# Edits to a minibinder against a CYTH domain-containing protein

The target was a CYTH domain-containing protein from a marine sediment metagenome.

Target sequence: MAIEIERKFLVDDQKIDLNKVLPDPSAVTEIKQAFIVAQPDVNVRVRTYCQWPYRIPPRAELAVKIGTGPIRNEYEQPMDLAEAEELLKKYPSIHKIRYIFHIENSARYWEVDKFLDAHEGLWLAEIELGSLDEEIELPDWIGEEVTWNAEYYNCNLAK

Starting binder sequence: NESKEEKIREVRRILRAIIDFMKKNNLPEDDKKMLLRDIKKAFQKEGLSEEILDKIIKELLEEQ

The two are predicted to dock like this:
């Protein structure tokens, strides 16, 4: 179990430079996720990960997030890939490409998500923090903060 | 009726995975209660009665 504290932002995709991350295979991940339970205070989700272009074998994960807002208890464990893929077909889901942007002289990093399919054109950035008050330097490609905007919760984007 | 039976079997498999997950991760009692409550709500929206769901959950919690 881990306490997850994160802030979320819209991204100006015209200012973002993907060439800073593309040579690193661990920095780019295709994510599909389905929400079996999508309640305000509890999410139960299944997620698959495929890291390309380096053909790292895909994997799947079951996750439970408990709590409302940006501070939640998160529990995760591996699950069978074939089972996860079946659930992805049956439950509301999202499809996105995640890019990891490291921050110089920091253990923090940005998770920049490019949404596909139903939300094509949407880019969101998330950063996990030690507290909501932790100071962070915002790159020029970071736009409006949407941490508290339910429109941009992953469970509400899933369709 | 075969469709309904198939749905009940599917939900039982999902509930088993979640209950095993709760045990493996040692979820606090308040988190377990909240998770089970909201899972029931989600599956009731999929058409399963609370009576059936309570029975399945009780059976799965009692497995040792």
């Amino acid at each position: 179990m881990a306490i997850e504290i994160e802030r979320k932002f819209l991204v100006d995709d015209q200012k973002i430079d993907l060439n800073k991350v593309l040579p690193d295979p661990s920095a780019v991940t295709e994510i599909k996720q389905a929400f079996i339970v999508a309640q305000p205070d509890v999410n139960v989700r299944v997620r698959t990960y495929c890291q390309w272009p380096y053909r790292i074998p895909p994997r799947a994960e079951l996750a439970v997030k408990i709590g409302t807002g940006p501070i939640r208890n998160e529990y995760e464990q591996p699950m069978d890939l074939a089972e996860a893929e079946e659930l992805l077909k049956k439950y509301p889901s999202i499809h996105k490409i995640r890019y990891i942007f490291h921050i110089e002289n920091s253990a923090r990093y940005w998770e920049v998500d490019k949404f596909l399919d139903a939300h094509e054109g949407l880019w969101l950035a998330e950063i996990e923090l030690g507290s909501l008050d932790e100071e962070i330097e915002l790159p020029d490609w970071i736009g409006e903060e949407v941490t508290w905007n339910a429109e941009y919760y992953n469970c509400n984007l899933a369709k | 009726n075969e469709s309904k039976e198939e749905k009940i079997r599917e939900v039982r498999r999902i509930l088993r995975a979640i209950i095993d997950f709760m045990k493996k991760n040692n979820l606090p009692e308040d988190d377990k209660k909240m998770l089970l409550r909201d899972i029931k709500k989600a599956f009731q929206k999929e058409g399963l009665s609370e009576e059936i769901l309570d029975k399945i959950i009780k059976e799965l919690l009692e497995e040792q």

All structures and changes in binding described here were computed, not measured.

## K24Y, L27Y, D31Q and M34H

The predicted effect of K24Y, L27Y, D31Q and M34H on target binding was a severe impairment. In the starting binder, K24 grazed target Q77, L27 lay against target Y75, D31 hydrogen-bonded to target N73 and Y75, and M34 touched target D41 and I66. The variant could not be placed reliably on the target, and no single edit could be blamed.

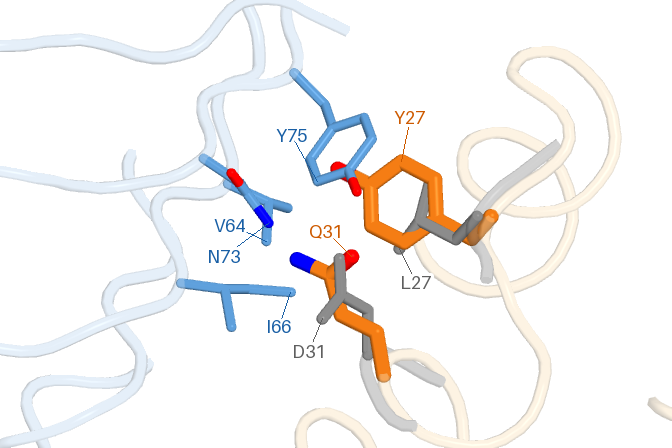
D31Q and L27Y, overlaid on the earlier pose near target V64, I66, N73 and Y75, with old side chains gray, new ones orange and target residues blue. These views use one predicted model apiece and draw its polar contacts as dashes; some don't hold up in repeat predictions, and the text doesn't count them.

## L27I

In the L27I variant, predicted recognition of the target was much poorer. L27, in the loop between the binder's first two helices, had rested on target Y75, and isoleucine gave no dependable binding mode. Both are hydrophobic and equal in size, so branching next to the backbone may have suited this loop badly.

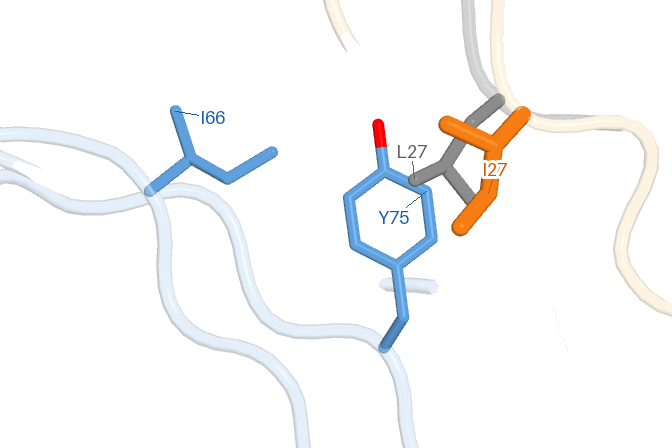
L27I with target I66 and Y75.

## L27S, D31T, L35F and A42M

With L27S, D31T, L35F and A42M, the modelled binder appeared to bind far less tightly. The first two edits shortened or reshaped side chains facing target Y75, while the others added bulk where helix 2 met target V64 and V37. Lost contact and crowding were both plausible, but the complex was too uncertain to distinguish them.

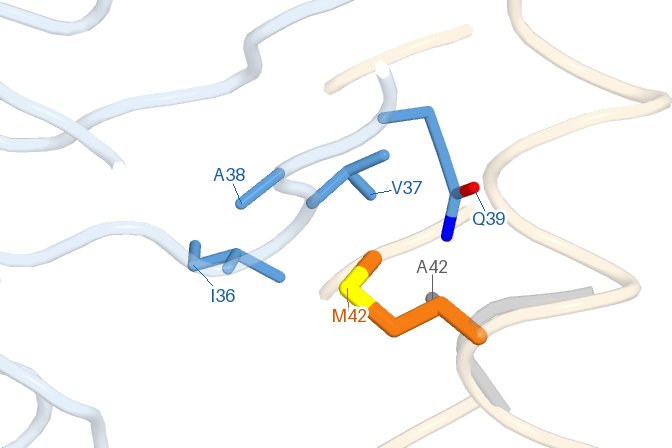
A42M, overlaid on the earlier pose, with target I36, V37, A38 and Q39.

## F43I

The computed affinity of the F43I variant came out far behind the running best. F43, in helix 2, had touched target I36. No trustworthy complex emerged with isoleucine, suggesting that hydrophobic character alone could not replace the ring.

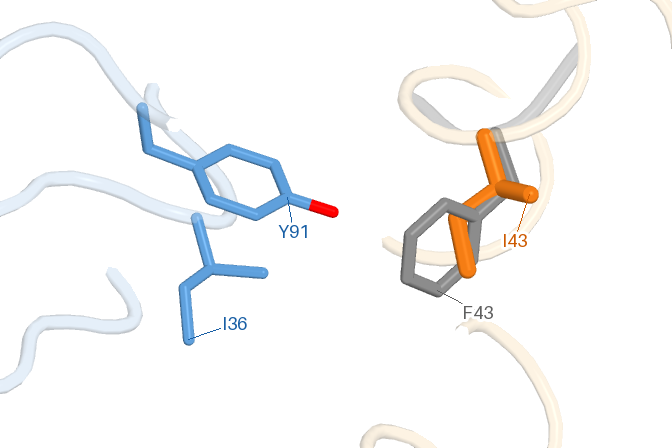
F43I with target I36 and Y91.

## E10D, F21W, K24L and F43Y

Predicted affinity for the variant carrying E10D, F21W, K24L and F43Y fell sharply, and its placement was uncertain. E10D shortened the side chain forming a salt bridge with target K90, and F21W enlarged one lying among target L62, V64 and Y75. K24L removed a charge near target Q77, and F43Y added a hydroxyl near target I36. Their effects could not be separated.

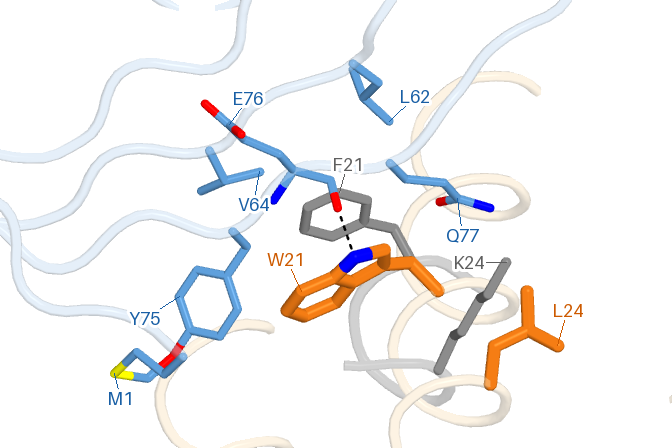
F21W and K24L with target M1, L62, V64, Y75, E76 and Q77.

## F43T

Introducing F43T greatly lowered the binder's predicted affinity. Small, polar threonine replaced the ring beside target I36 and, like isoleucine, left the binding mode unresolved. The phenylalanine may have supported the binder's own helices as well as touching the target.

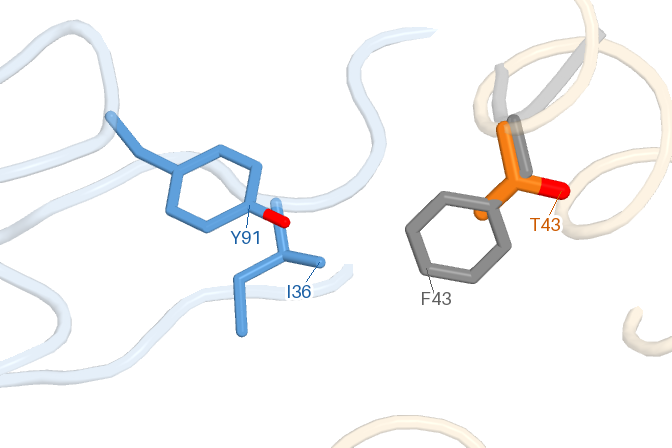
F43T with target I36 and Y91.

## N25Q

For N25Q, the predicted result was a large improvement. N25, at the end of helix 1, had touched target Y75 and hydrogen-bonded to target Q77. Glutamine kept both interactions and added a hydrogen bond to the backbone of target E76, probably because its extra methylene let the amide reach the strand.

Binder P28 and D31 also settled against target Y75, and F21 reached target A63. Binder F43 lost touch with target I36, so that contact alone was unlikely to explain the earlier sensitivity at position 43. This variant became the running best.

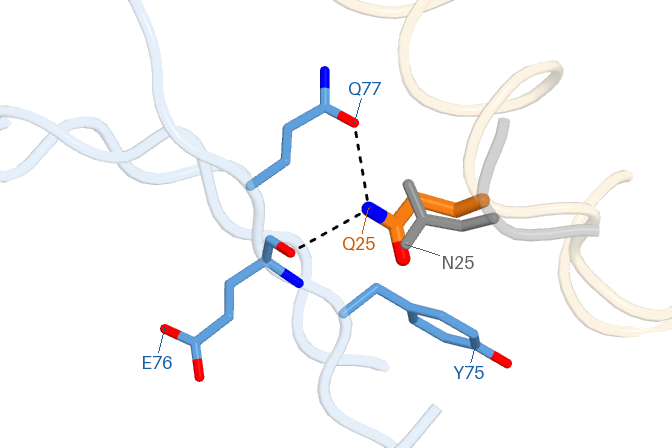
N25Q with target Y75, E76 and Q77.

## F21L

In the F21L variant, predicted recognition of the target was better. Leucine retained the helix 1 contacts with target L62, V64, Y75 and Q77 but gave up those with A63 and E76. Binder F43 regained target I36, while Q25 lost its hydrogen bond to target Q77 and I39 left target V37. The contacts did not clearly explain the gain, although a smaller hydrophobic side chain may have sat more easily against the strands. F21L was carried forward.

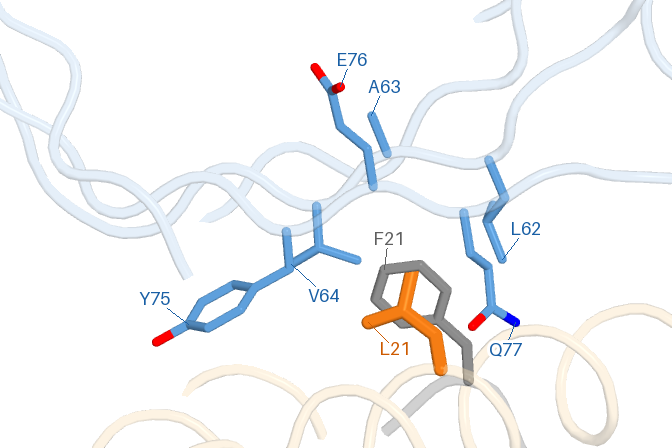
F21L with target L62, A63, V64, Y75, E76 and Q77.

## K24N, L27M, A42V and K45A

With K24N, L27M, A42V and K45A, the modelled binder appeared to bind about as tightly as the running best. N24 turned a marginal contact with target Q77 into a hydrogen bond, while M27 and V42 maintained the contacts with target Y75 and V37, respectively. A45 lost a faint contact with target Q39. The set was tolerated but not retained.

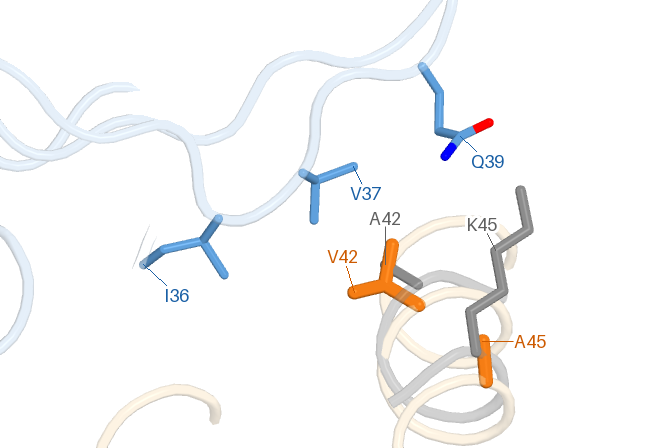
A42V and K45A with target I36, V37 and Q39.

## D38E

The computed affinity of the D38E variant came out about even with the running best. The longer acid in helix 2 still touched target V42, lost target Q39 and remained near the like charge of target D41. Binder R37 lost its salt bridge to D41, while M34 and I39 gained nonpolar contacts. These shifts may have offset one another, and the edit was set aside.

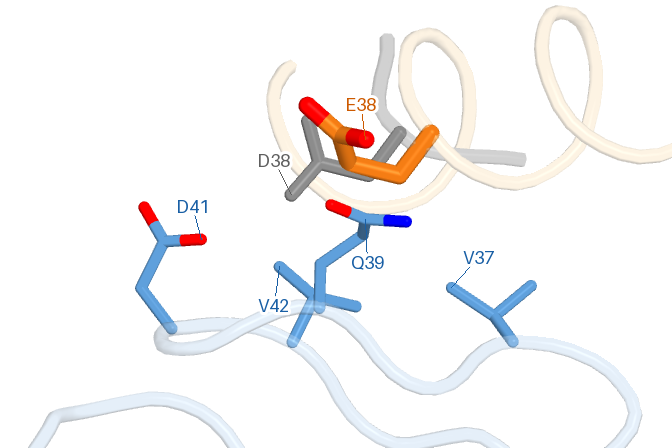
D38E with target V37, Q39, D41 and V42.

## L27M, D31L, A42L and E46L

Predicted affinity for the variant with L27M, D31L, A42L and E46L dropped steeply. M27 extended its contacts to target V64 and I66, and L42 stayed against target V37. However, L31 could not form the aspartate's hydrogen bonds to target N73 and Y75, and L46 lost the glutamate's hydrogen bond and contact with target Y91. The salt bridge from binder R37 to target D41 also disappeared. The added nonpolar surface apparently did not compensate for the lost polar pairings.

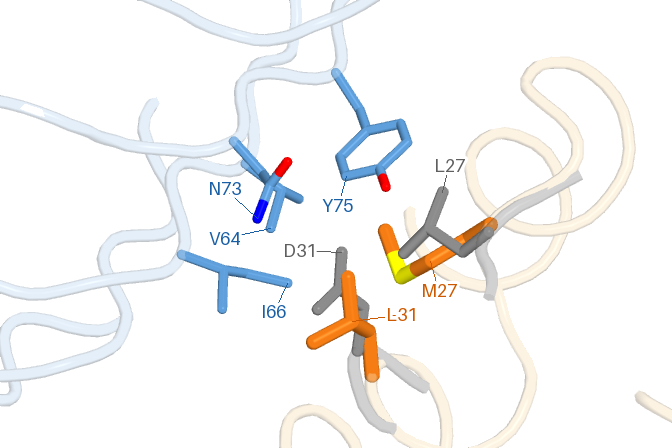
D31L and L27M with target V64, I66, N73 and Y75.

## D20E, L21R, L27K and E46Y

Introducing D20E, L21R, L27K and E46Y markedly lowered predicted affinity and left no credible complex. L21R and L27K put positive charges where leucines had covered target L62, V64 and Y75, a plausible but untested cause. D20E lengthened an acid near target Q77, and E46Y replaced the hydrogen-bonding partner of target Y91.

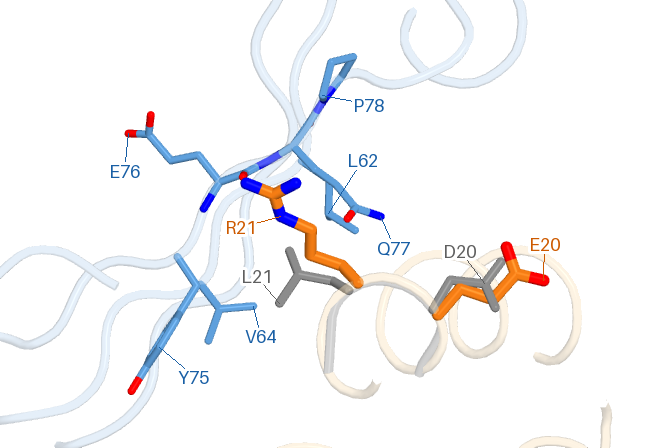
L21R and D20E, overlaid on the earlier pose, with target L62, V64, Y75, E76, Q77 and P78.

## R13I

For R13I, the prediction was an impairment. R13, in helix 1, had only brushed target E83, whereas isoleucine rested against it. The closer contact exchanged a positive charge for a hydrocarbon beside an acid, which may have cost some electrostatic attraction. The running best kept R13.

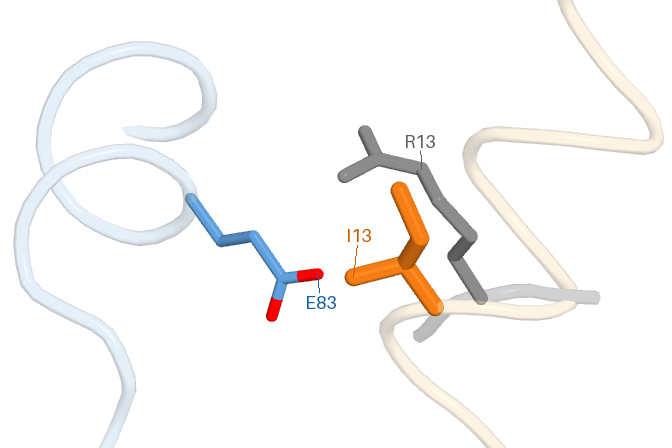
R13I with target E83.

## D31I

In the D31I variant, predicted recognition of the target was much poorer. Isoleucine, early in helix 2, still touched target I66 but lost the contact with Y75 and the hydrogen bonds to N73 and Y75. Made alone, this edit suggested that the carboxylate anchored the binder in a way that nonpolar contact could not.

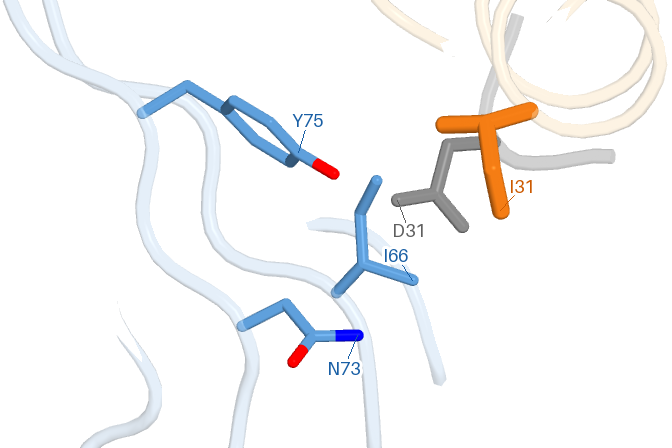
D31I with target I66, N73 and Y75.

## R13K, P28R, D31A and M34F

With R13K, P28R, D31A and M34F, the modelled binder appeared to bind far less tightly, and its position on the target was unreliable. Removing the D31 carboxylate again was a likely contributor. The variant also lost the loop proline beside target Y75, gained a ring near target D41 and I66, and carried a different base near target E83, so the cause remained open.

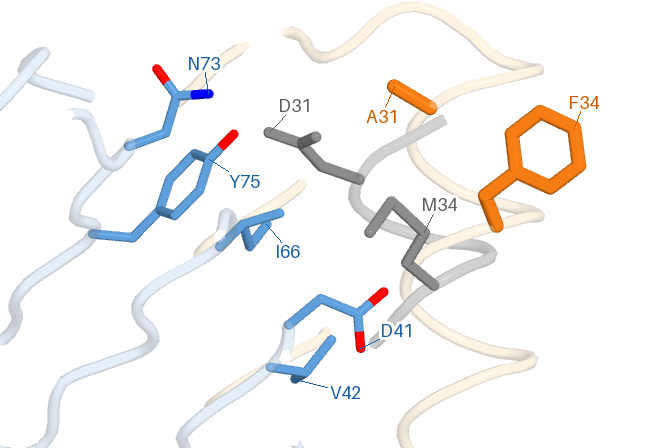
D31A and M34F with target D41, V42, I66, N73 and Y75.

## E51A

The computed affinity of the E51A variant came out roughly level with the running best. Neither side chain at this helix 3 position made a lasting contact with the target, consistent with the lack of effect. The edit was not kept.

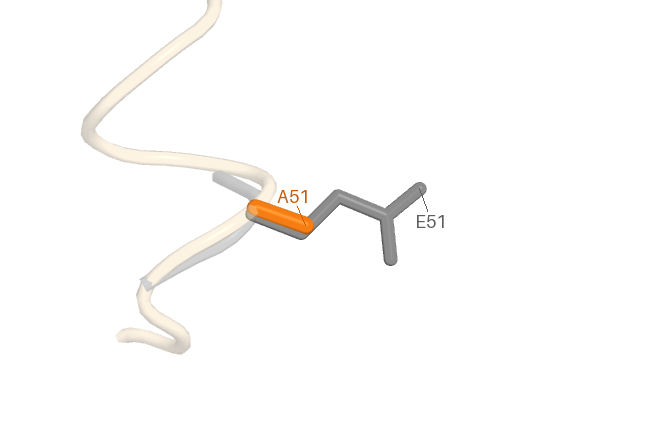
E51A, with no target residue close enough to be drawn.

## L27M, M34R, L35A and D38E

Predicted affinity for the variant combining L27M, M34R, L35A and D38E went up. R34 stayed against target I66 and formed a salt bridge with target D41, while binder R37 lost its own. M27 touched target V64 as well as Y75, perhaps using room left as the smaller A35 drew back from V64. E38 kept the contacts with target Q39 and V42, and binder I39 gained target V37 and V44.

D38E alone and an earlier set containing L27M had been neutral, which pointed toward M34R, L35A or the combination without isolating any of them. All four edits were carried forward.

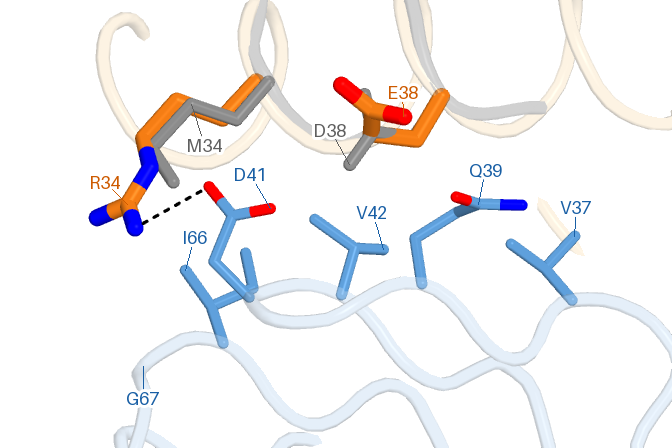
D38E and M34R with target V37, Q39, D41, V42, I66 and G67.

## R13Q, Q25L, M27F and K45R

Introducing R13Q, Q25L, M27F and K45R substantially lowered predicted affinity. Q13 gained a hydrogen bond to target E83, F27 preserved the contacts with target V64 and Y75, and R45 remained marginal at target Q39. L25 still touched Y75 but could not hydrogen-bond to the backbone of target E76, and binder D20 lost a hydrogen bond to target Q77. Loss of the amide was a plausible cause, given the N25Q result, but was not tested alone. The variant was discarded.

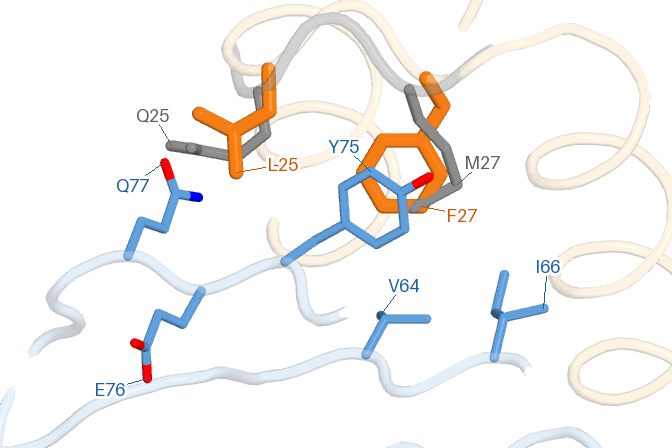
Q25L and M27F with target V64, I66, Y75, E76 and Q77.

## The final design and the target's preferences

The best design overall carried F21L, N25Q, L27M, M34R, L35A and D38E. Its interface was modelled with confidence, and its predicted binding was far better than that of the starting binder.

Final binder sequence: NESKEEKIREVRRILRAIIDLMKKQNMPEDDKKRALREIKKAFQKEGLSEEILDKIIKELLEEQ

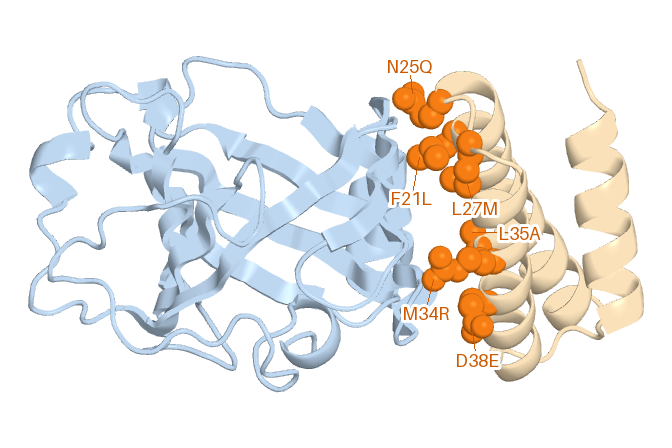
The whole final complex, with the target pale blue, the binder pale orange and side chains that differ from the start shown as orange spheres.

The predictions favored hydrophobic cover of the target's strands, bordered by well-placed polar groups. At binder position 21, leucine suited target L62, V64 and Y75 better than phenylalanine. Position 27 accepted leucine or methionine against target Y75, and position 43 favored phenylalanine near target I36. Binder I14, I18 and I39 completed the nonpolar surface but were never varied.

Among polar positions, the clearest preferences were for glutamine at 25, reaching the backbone of target E76, and aspartate at 31, hydrogen-bonding to target N73 and Y75. Arginine was preferred to isoleucine at 13, near target E83. Binder R34, E10 and E46 paired with target D41, K90 and Y91, respectively, although their individual contributions were not isolated.

The predictions argued against isoleucine at 27, smaller branched side chains at 43 and, with less certainty, positive charges at 21 and 27. Every variant that replaced D31 fared much worse, and trading the binder's hydrogen-bonding groups for hydrophobic side chains was repeatedly disfavored.